# A nanobody against a DUF2442 domain-containing protein

The target was a bacterial DUF2442 domain-containing protein, or possibly one domain of it. Its binding site combined hydrophobic side chains with several acidic ones, mostly on loops. Every structure and binding outcome described here was computed, not measured.

Target sequence: MHFVKDVKYEHAYQLAITFEDNQTKLIDLNGHLEKGIFKLLKKISYFKTVRLDKDLDTIVWDNGADISPDFLYEIGNDLADKG

Starting nanobody: QVQLVESGGALVQPGGSLRLSCAASGFTSSILKMRWYRQAPGKEREWVAAIRSDDGSTTYEDSVKGRFTISRDDARNTVYLQMNSLKPEDTAVYYCAALYRPPGYGPIGSGLRTHWGQGTQVTVSS

Backbone model:
């Protein structure tokens, strides 16, 4: 599993995520916040409260939403290509 | 019912050694990582060591590198912390923790959980 070791808010619904293999990827969660517990994250002020849970090795929000590290890895784009 | 049972905590003199054990039971899915934490009186809990189940790789907090070793016995479903060259500052309650994922989760939500043991007391004193 591609565990997360750091997260930084970029803008809109985008996060820069560093994985334990030291890759950093830009993750765009737009379109992925449509169901259940994730719906609250559409509020940008709430989305920005994302944090790393060092006991779960992934990103979490206070409402209990969390995201699979492997899902983040799969949808992420290498930040070195950010142009 | 998932359980982690720590044992091996004791009173030991500076420079001594101890081996802590953490026996895991009731996990129906793979444990992804095992970790040791410690909490000294009046301090926040701090991470000590971790071992990944998939490749056996280990990581350590800087203050214990070279003195502590985490290892696994898959046959006994048990993780160990070998502590050498013990110092008074190593005095703490030591907790083991298991990072695991119960089955039945979808692709977006993590389903990750951490289960904590009850702890074992290590005291390093003359």
């Amino acid at each position: 599993m591609h565990f997360v070791k750091d997260v930084k808010y970029e803008h809109a619904y985008q996060l820069a995520i560093t994985f334990e293999d030291n890759q950093t990827k830009l993750i765009d969660l737009n379109g992925h916040l449509e169901k259940g517990i994730f719906k609250l994250l559409k509020k940008i002020s709430y989305f920005k409260t994302v944090r790393l849970d060092k006991d779960l090795d992934t990103i979490v929000w206070d409402n209990g939403a969390d995201i699979s590290p492997d899902f983040l890895y799969e949808i992420g784009n290498d930040l070195a290509d950010k142009g | 019912q998932v359980q982690l049972v720590e044992s091996g905590g004791a009173l030991v003199q500076p420079g001594g050694s101890l081996r802590l054990s953490c026996a895991a039971s009731g996990f129906t899915s793979s444990i992804l990582k095992m970790r040791w934490y410690r909490q000294a009186p009046g301090k926040e809990r701090e991470w000590v060591a971790a071992i990944r189940s998939d490749d056996g790789s280990t990581t350590y907090e800087d203050s214990v590198k070279g003195r502590f070793t985490i290892s696994r016995d898959d046959a006994r479903n048990t993780v160990y912390l070998q502590m050498n060259s013990l110092k008074p500052e190593d005095t703490a309650v030591y907790y083991c923790a298991a990072l695991y994922r119960p089955p039945g989760y979808g692709p977006i939500g993590s389903g990750l959980r951490t289960h904590w043991g009850q702890g074992t007391q290590v005291t390093v004193s003359s």

Numbering is sequential along each chain and follows no antibody scheme.

At the start, binder K33, R35 and R52 formed salt bridges with target E20, D57 or both, while framework residues Y37 and W116 met target D55. Binder L32, L99 and L112 covered a hydrophobic patch around target M1, F3 and L56. In the binder's CDR3 loop, I108 lay against target F38 and F71, and S110 hydrogen-bonded to target D66.

Each round mutated the best design so far, called the baseline.

## Round 1: S53->G + G106->D + T114->V

All told, the S53->G + G106->D + T114->V variant was predicted to bind more strongly than the starting design. Binder T114 had hydrogen-bonded to the backbone of target D55. Valine, with a methyl in place of the hydroxyl, packed against that residue instead, while binder L112 lost target L56.

Binder positions 53 and 106 made no lasting contact before or after, although this round alone could not apportion the credit. All three mutations entered the baseline.

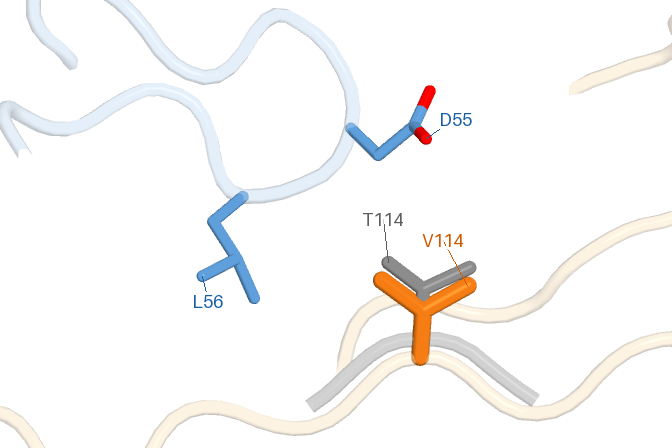
T114->V beside target D55 and L56, with the old side chain gray, the new one orange and target residues blue. Each close-up shows one of several predicted models, with close polar atoms joined by dashes; the text follows the consensus of the predictions, so the two can differ.

## Round 2: K33->T + L99->F + G109->A

With K33->T + L99->F + G109->A, predicted binding came out far weaker than for the baseline. The variant could not be placed reliably on the target. Binder K33 had paired with target E20 and D57, L99 had rested on target F3 and L56, and G109 had grazed target F38 and D66. Lost charge and added bulk were both plausible causes.

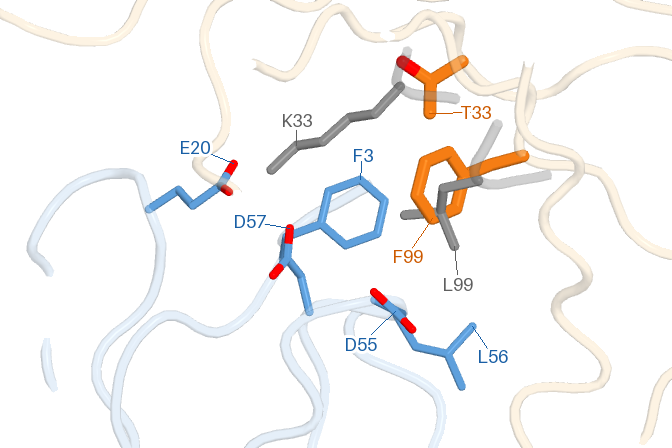
L99->F and K33->T with target F3, E20, D55, L56 and D57.

## Round 3: L99->F + G109->N + S110->L

The binder with L99->F + G109->N + S110->L was a far weaker predicted hit than the baseline. No dependable binding mode emerged. All three side chains grew, and leucine lacked the hydroxyl that binder S110 had offered target D66, but these effects could not be separated.

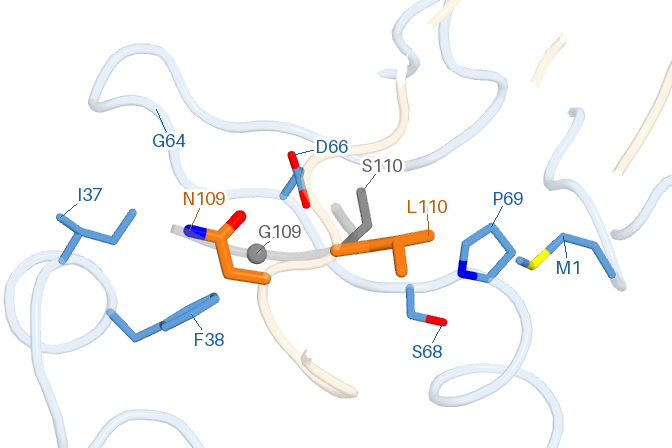
S110->L and G109->N amid target residues including F38, D66 and S68.

## Round 4: V114->P

Overall, the V114->P variant was predicted to bind far more weakly than the baseline. Valine had packed against target D55, whereas proline leaned on target L56, and binder R35 picked up packing with D55. Proline restricts the backbone and has no amide hydrogen, so it may have distorted the base of CDR3.

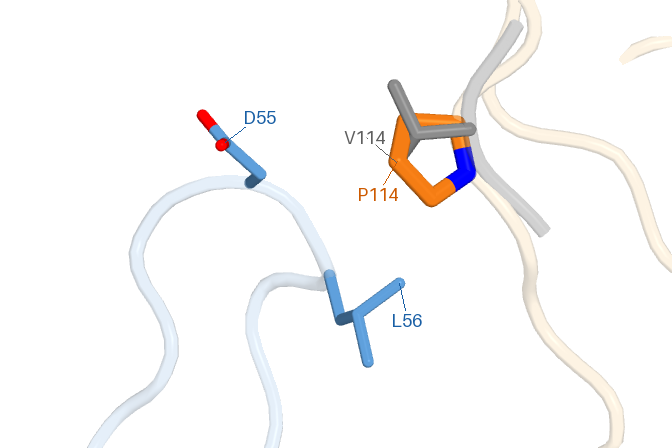
V114->P next to target D55 and L56.

## Round 5: K33->Y + I108->L + S110->K

With K33->Y + I108->L + S110->K, computed binding fell far below the baseline. Binder Y33 kept target F3 and hydrogen-bonded to the backbone of target D55, but the salt bridges to E20 and D57 disappeared. Binder K110 lost serine's hydrogen bonds to target D66.

Binder L108 settled against target F38, I67 and F71, where the baseline's isoleucine made only light contact. Binder Y105 and P107 also gained contacts. The additions apparently could not repay the lost polar interactions.

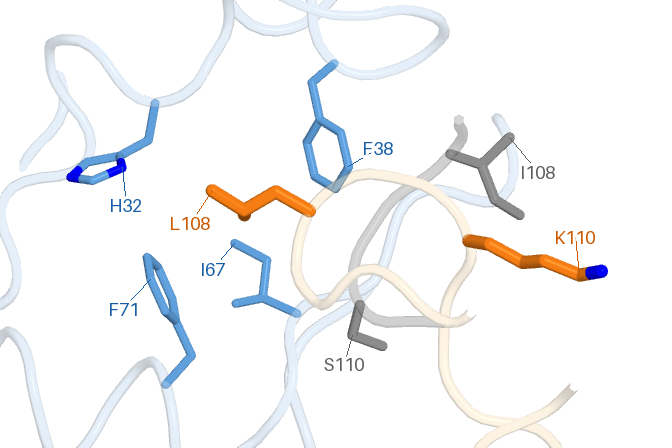
I108->L and S110->K with target H32, F38, I67 and F71, the old binder overlaid on the new pose.

## Round 6: L99->I + G109->T + R113->K

The binder carrying L99->I + G109->T + R113->K was modelled as a much weaker hit than the baseline. Binder I99 held target F3 but lost L56, perhaps because isoleucine branches closer to the backbone, and binder R52 lost its packing with target F3. Binder T109 and K113 only brushed the target, like their predecessors. No single mutation could be blamed.

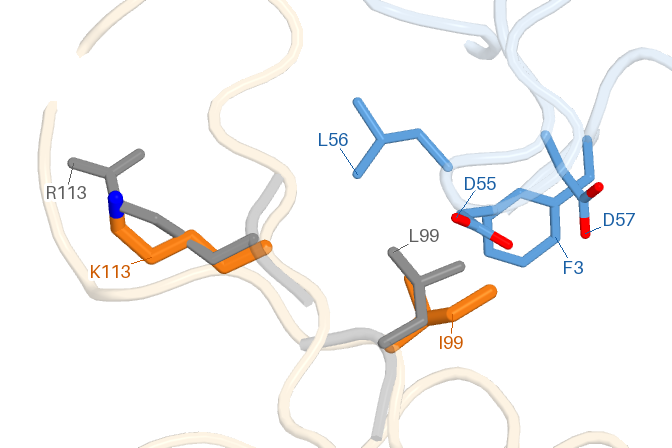
L99->I and R113->K with target F3, D55, L56 and D57.

## Round 7: G111->R

On balance, the G111->R variant was predicted to bind more strongly, and it became the baseline. Arginine, like glycine, only skimmed target D66. The gains lay nearby: binder I108 added packing with target H32 and I67, and binder L112 recovered target L56. Replacing a flexible glycine may have steadied the loop, and a positive charge may have suited the acidic surface.

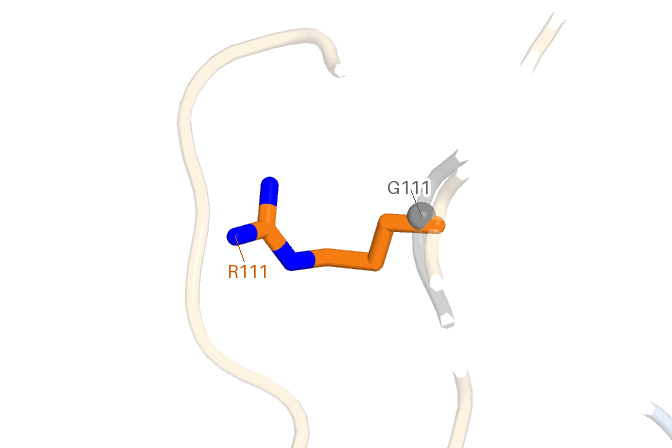
G111->R, with no target residue near enough to draw.

## Round 8: D54->S + G109->I + S110->R

With D54->S + G109->I + S110->R, predicted binding came out far weaker than for the new baseline. Binder S54 lost a faint contact with target M1, I109 packed against target F38, and R111 gained a salt bridge to target D66.

However, binder position 110 lost its hydrogen bonds to target D66, and I108 lost both its packing with target H32 and I67 and its backbone bond to S68. The loop seemed to have traded a close fit for less useful contacts.

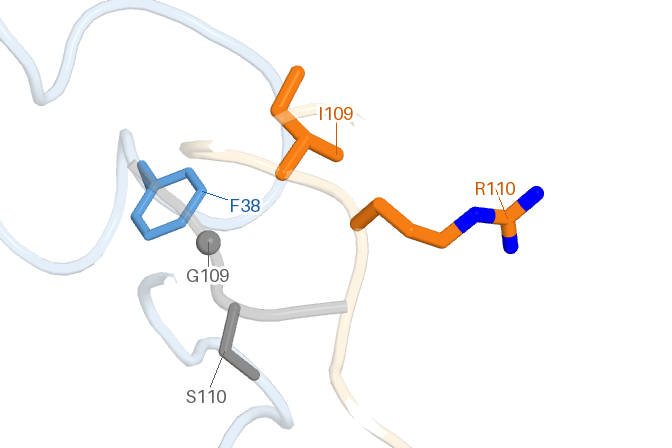
S110->R and G109->I near target F38, the old binder overlaid on the new pose.

## Round 9: R101->G

The binder with R101->G was a weaker predicted hit than the baseline. Arginine had only grazed target M1, and glycine made no stable contact. Binder I108 lost target H32, although L99 and Y105 gained packing with target D57 and F71, respectively. Arginine may have contributed through charge or loop shape.

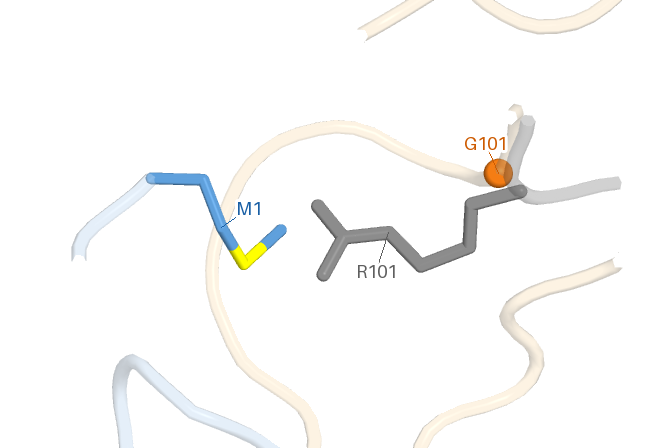
R101->G beside target M1.

## Round 10: L32->Y

All told, the L32->Y variant was expected to bind about as well as the baseline. Tyrosine covered target M1 and F3 just as leucine had. Binder R52 lost its hold on those residues, and binder L112 exchanged target L56 for F3. The patch appeared to accept a ring without rewarding it, and the baseline kept leucine.

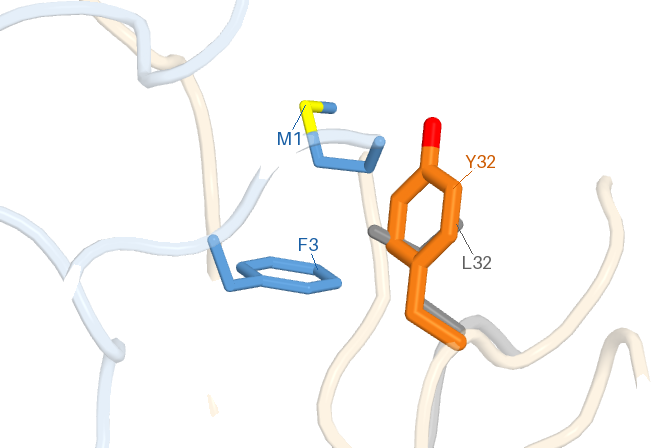
L32->Y against target M1 and F3.

## Round 11: R113->Y

With R113->Y, computed binding came out weaker than for the baseline. Both side chains made only marginal contact with target L56, but neighboring binder L112 lost its packing there. A shift in the loop or the missing positive charge could have been responsible.

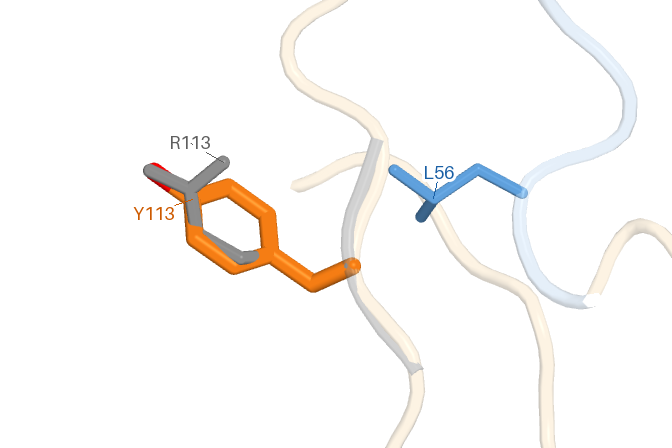
R113->Y near target L56.

## Round 12: R35->E + R101->F + I108->M

The binder with R35->E + R101->F + I108->M was a far weaker predicted hit than the baseline. Its position on the target was left uncertain. Binder R35 had engaged target D55 and D57, so glutamate would probably have been repelled. Binder R101 also lost its charge, and the well-packed I108 became a more flexible methionine, leaving the cause unresolved.

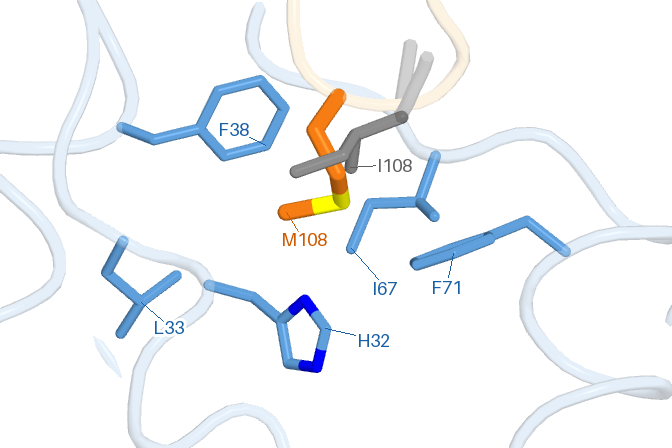
I108->M with target H32, L33, F38, I67 and F71.

## Round 13: S110->H

Overall, the S110->H variant was predicted to bind far more weakly than the baseline. Serine had hydrogen-bonded to target D66 through both backbone and side chain, while histidine found no steady partner. Binder I108 lost its backbone bond to target S68, and binder L112 lost target M1 and L56. This isolated mutation suggested that the small serine anchored the surrounding loop.

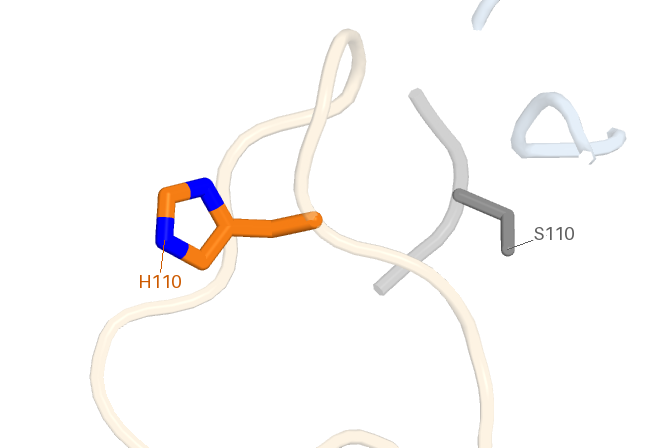
S110->H, the old binder overlaid on the new pose, with no target residue near enough to draw.

## Round 14: V114->T

With V114->T, modelled binding came out weaker than for the baseline. Threonine restored the original hydrogen bond to the backbone of target D55, but neither it nor binder W116 packed against that residue. The reversion isolated a benefit of valine and suggested that packing was worth more here than the hydrogen bond.

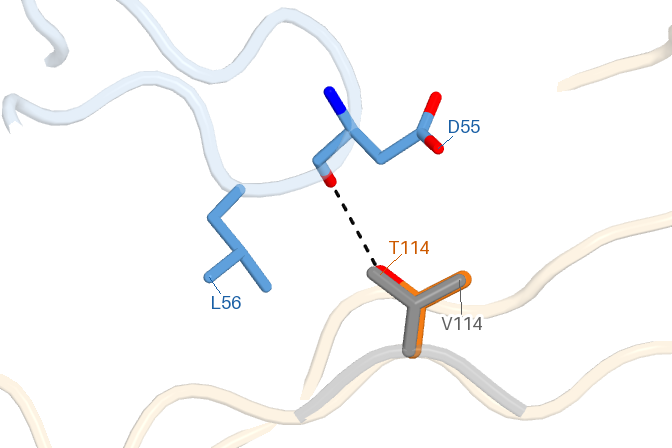
V114->T beside target D55 and L56.

## Round 15: R111->K

The binder with R111->K was computed to be a far weaker hit than the baseline. Lysine kept the charge and the slight contact with target D66, while binder L112 lost target L56. The contacts did not explain so large a drop. Evidently, neither positive charge nor simply replacing glycine accounted for arginine's advantage.

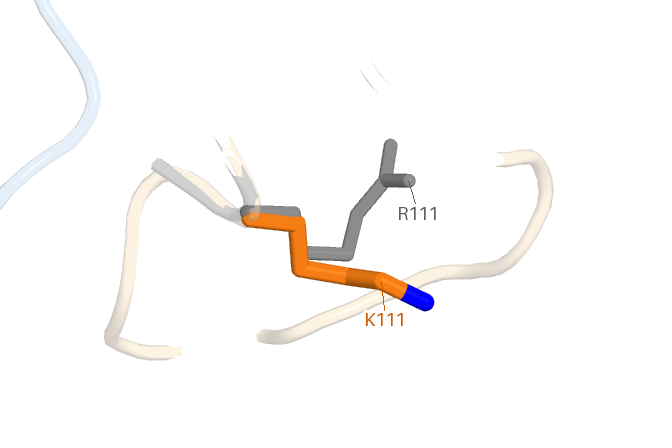
R111->K, with no target residue within drawing range.

## Round 16: R35->N + R101->L + G109->A

Taken together, R35->N + R101->L + G109->A gave a variant predicted to bind far more weakly than the baseline. The short, neutral binder N35 lost the salt bridge to target D57 and the hydrogen bond to D55. Binder L101 still grazed target M1, and A109 gained packing with target F38. Losing R35 was a plausible cause, though it was never tested alone.

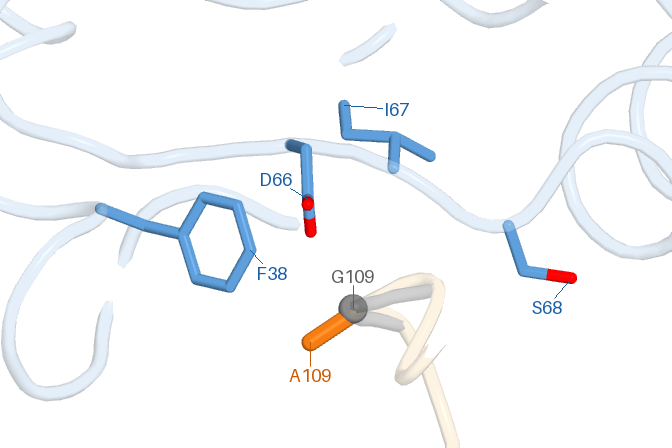
G109->A with target F38, D66, I67 and S68.

## Round 17: G109->D

With G109->D, predicted binding came out weaker than for the baseline. Glycine had lain lightly against target F38, D66, I67 and S68. Aspartate brought a negative charge close to target D66, and binder I108 lost target H32, consistent with repulsion disturbing the loop.

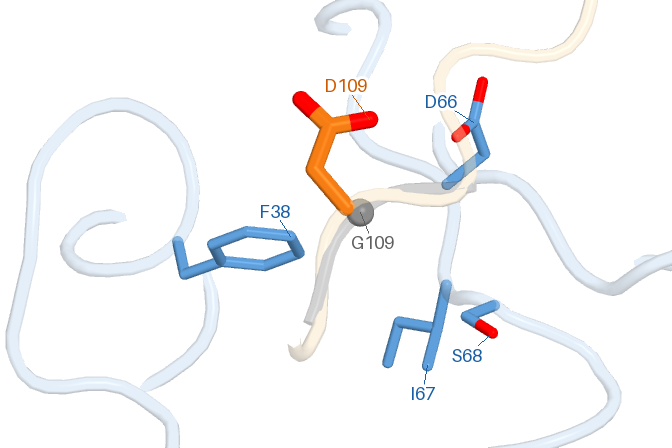
G109->D among target F38, D66, I67 and S68.

## The final design: S53->G + G106->D + G111->R + T114->V

The best design was the baseline from round 7, whose modelled interface was confident and whose predicted binding was far stronger than at the start.

Final sequence: QVQLVESGGALVQPGGSLRLSCAASGFTSSILKMRWYRQAPGKEREWVAAIRGDDGSTTYEDSVKGRFTISRDDARNTVYLQMNSLKPEDTAVYYCAALYRPPGYDPIGSRLRVHWGQGTQVTVSS

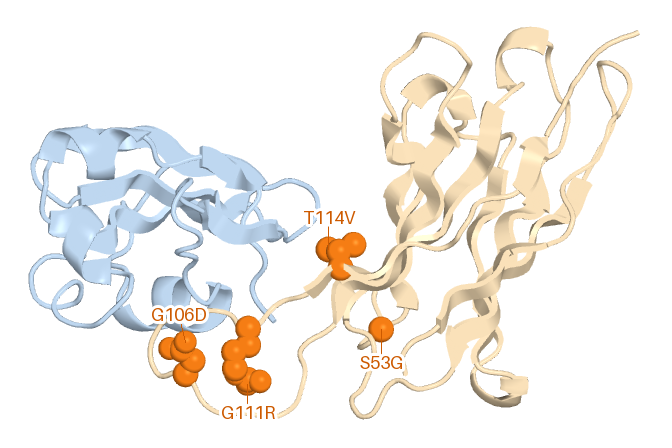
The final complex, with the target pale blue, the binder pale orange and side chains that differ from the start as orange spheres.

## What this target wants from a binder

The predictions favored designs with positive side chains at binder positions 33, 35 and 52, facing target E20 and D57. Hydrophobic binder residues 32, 99 and 112 covered target M1, F3 and L56, with leucine and tyrosine about equal at 32. Binder Y37 and W116 met target D55. Most of these preferences rested on contacts or combined mutations.

Single mutations gave firmer evidence in CDR3. The predictions favored a small hydrogen-bonding serine at 110 for target D66, valine at 114 against target D55, and arginine at 101, 111 and 113 despite little direct contact. The best design also seated I108 against target H32, F38, I67 and F71.

The predictions argued against histidine or other large residues at binder position 110, lysine at 111, proline at 114 and an acid at 109. Every variant that replaced binder K33, R35, L99 or G109 fared worse, and fresh hydrophobic contacts never rescued a design that had lost the salt bridges of K33 or R35 or the hydrogen bonds of S110.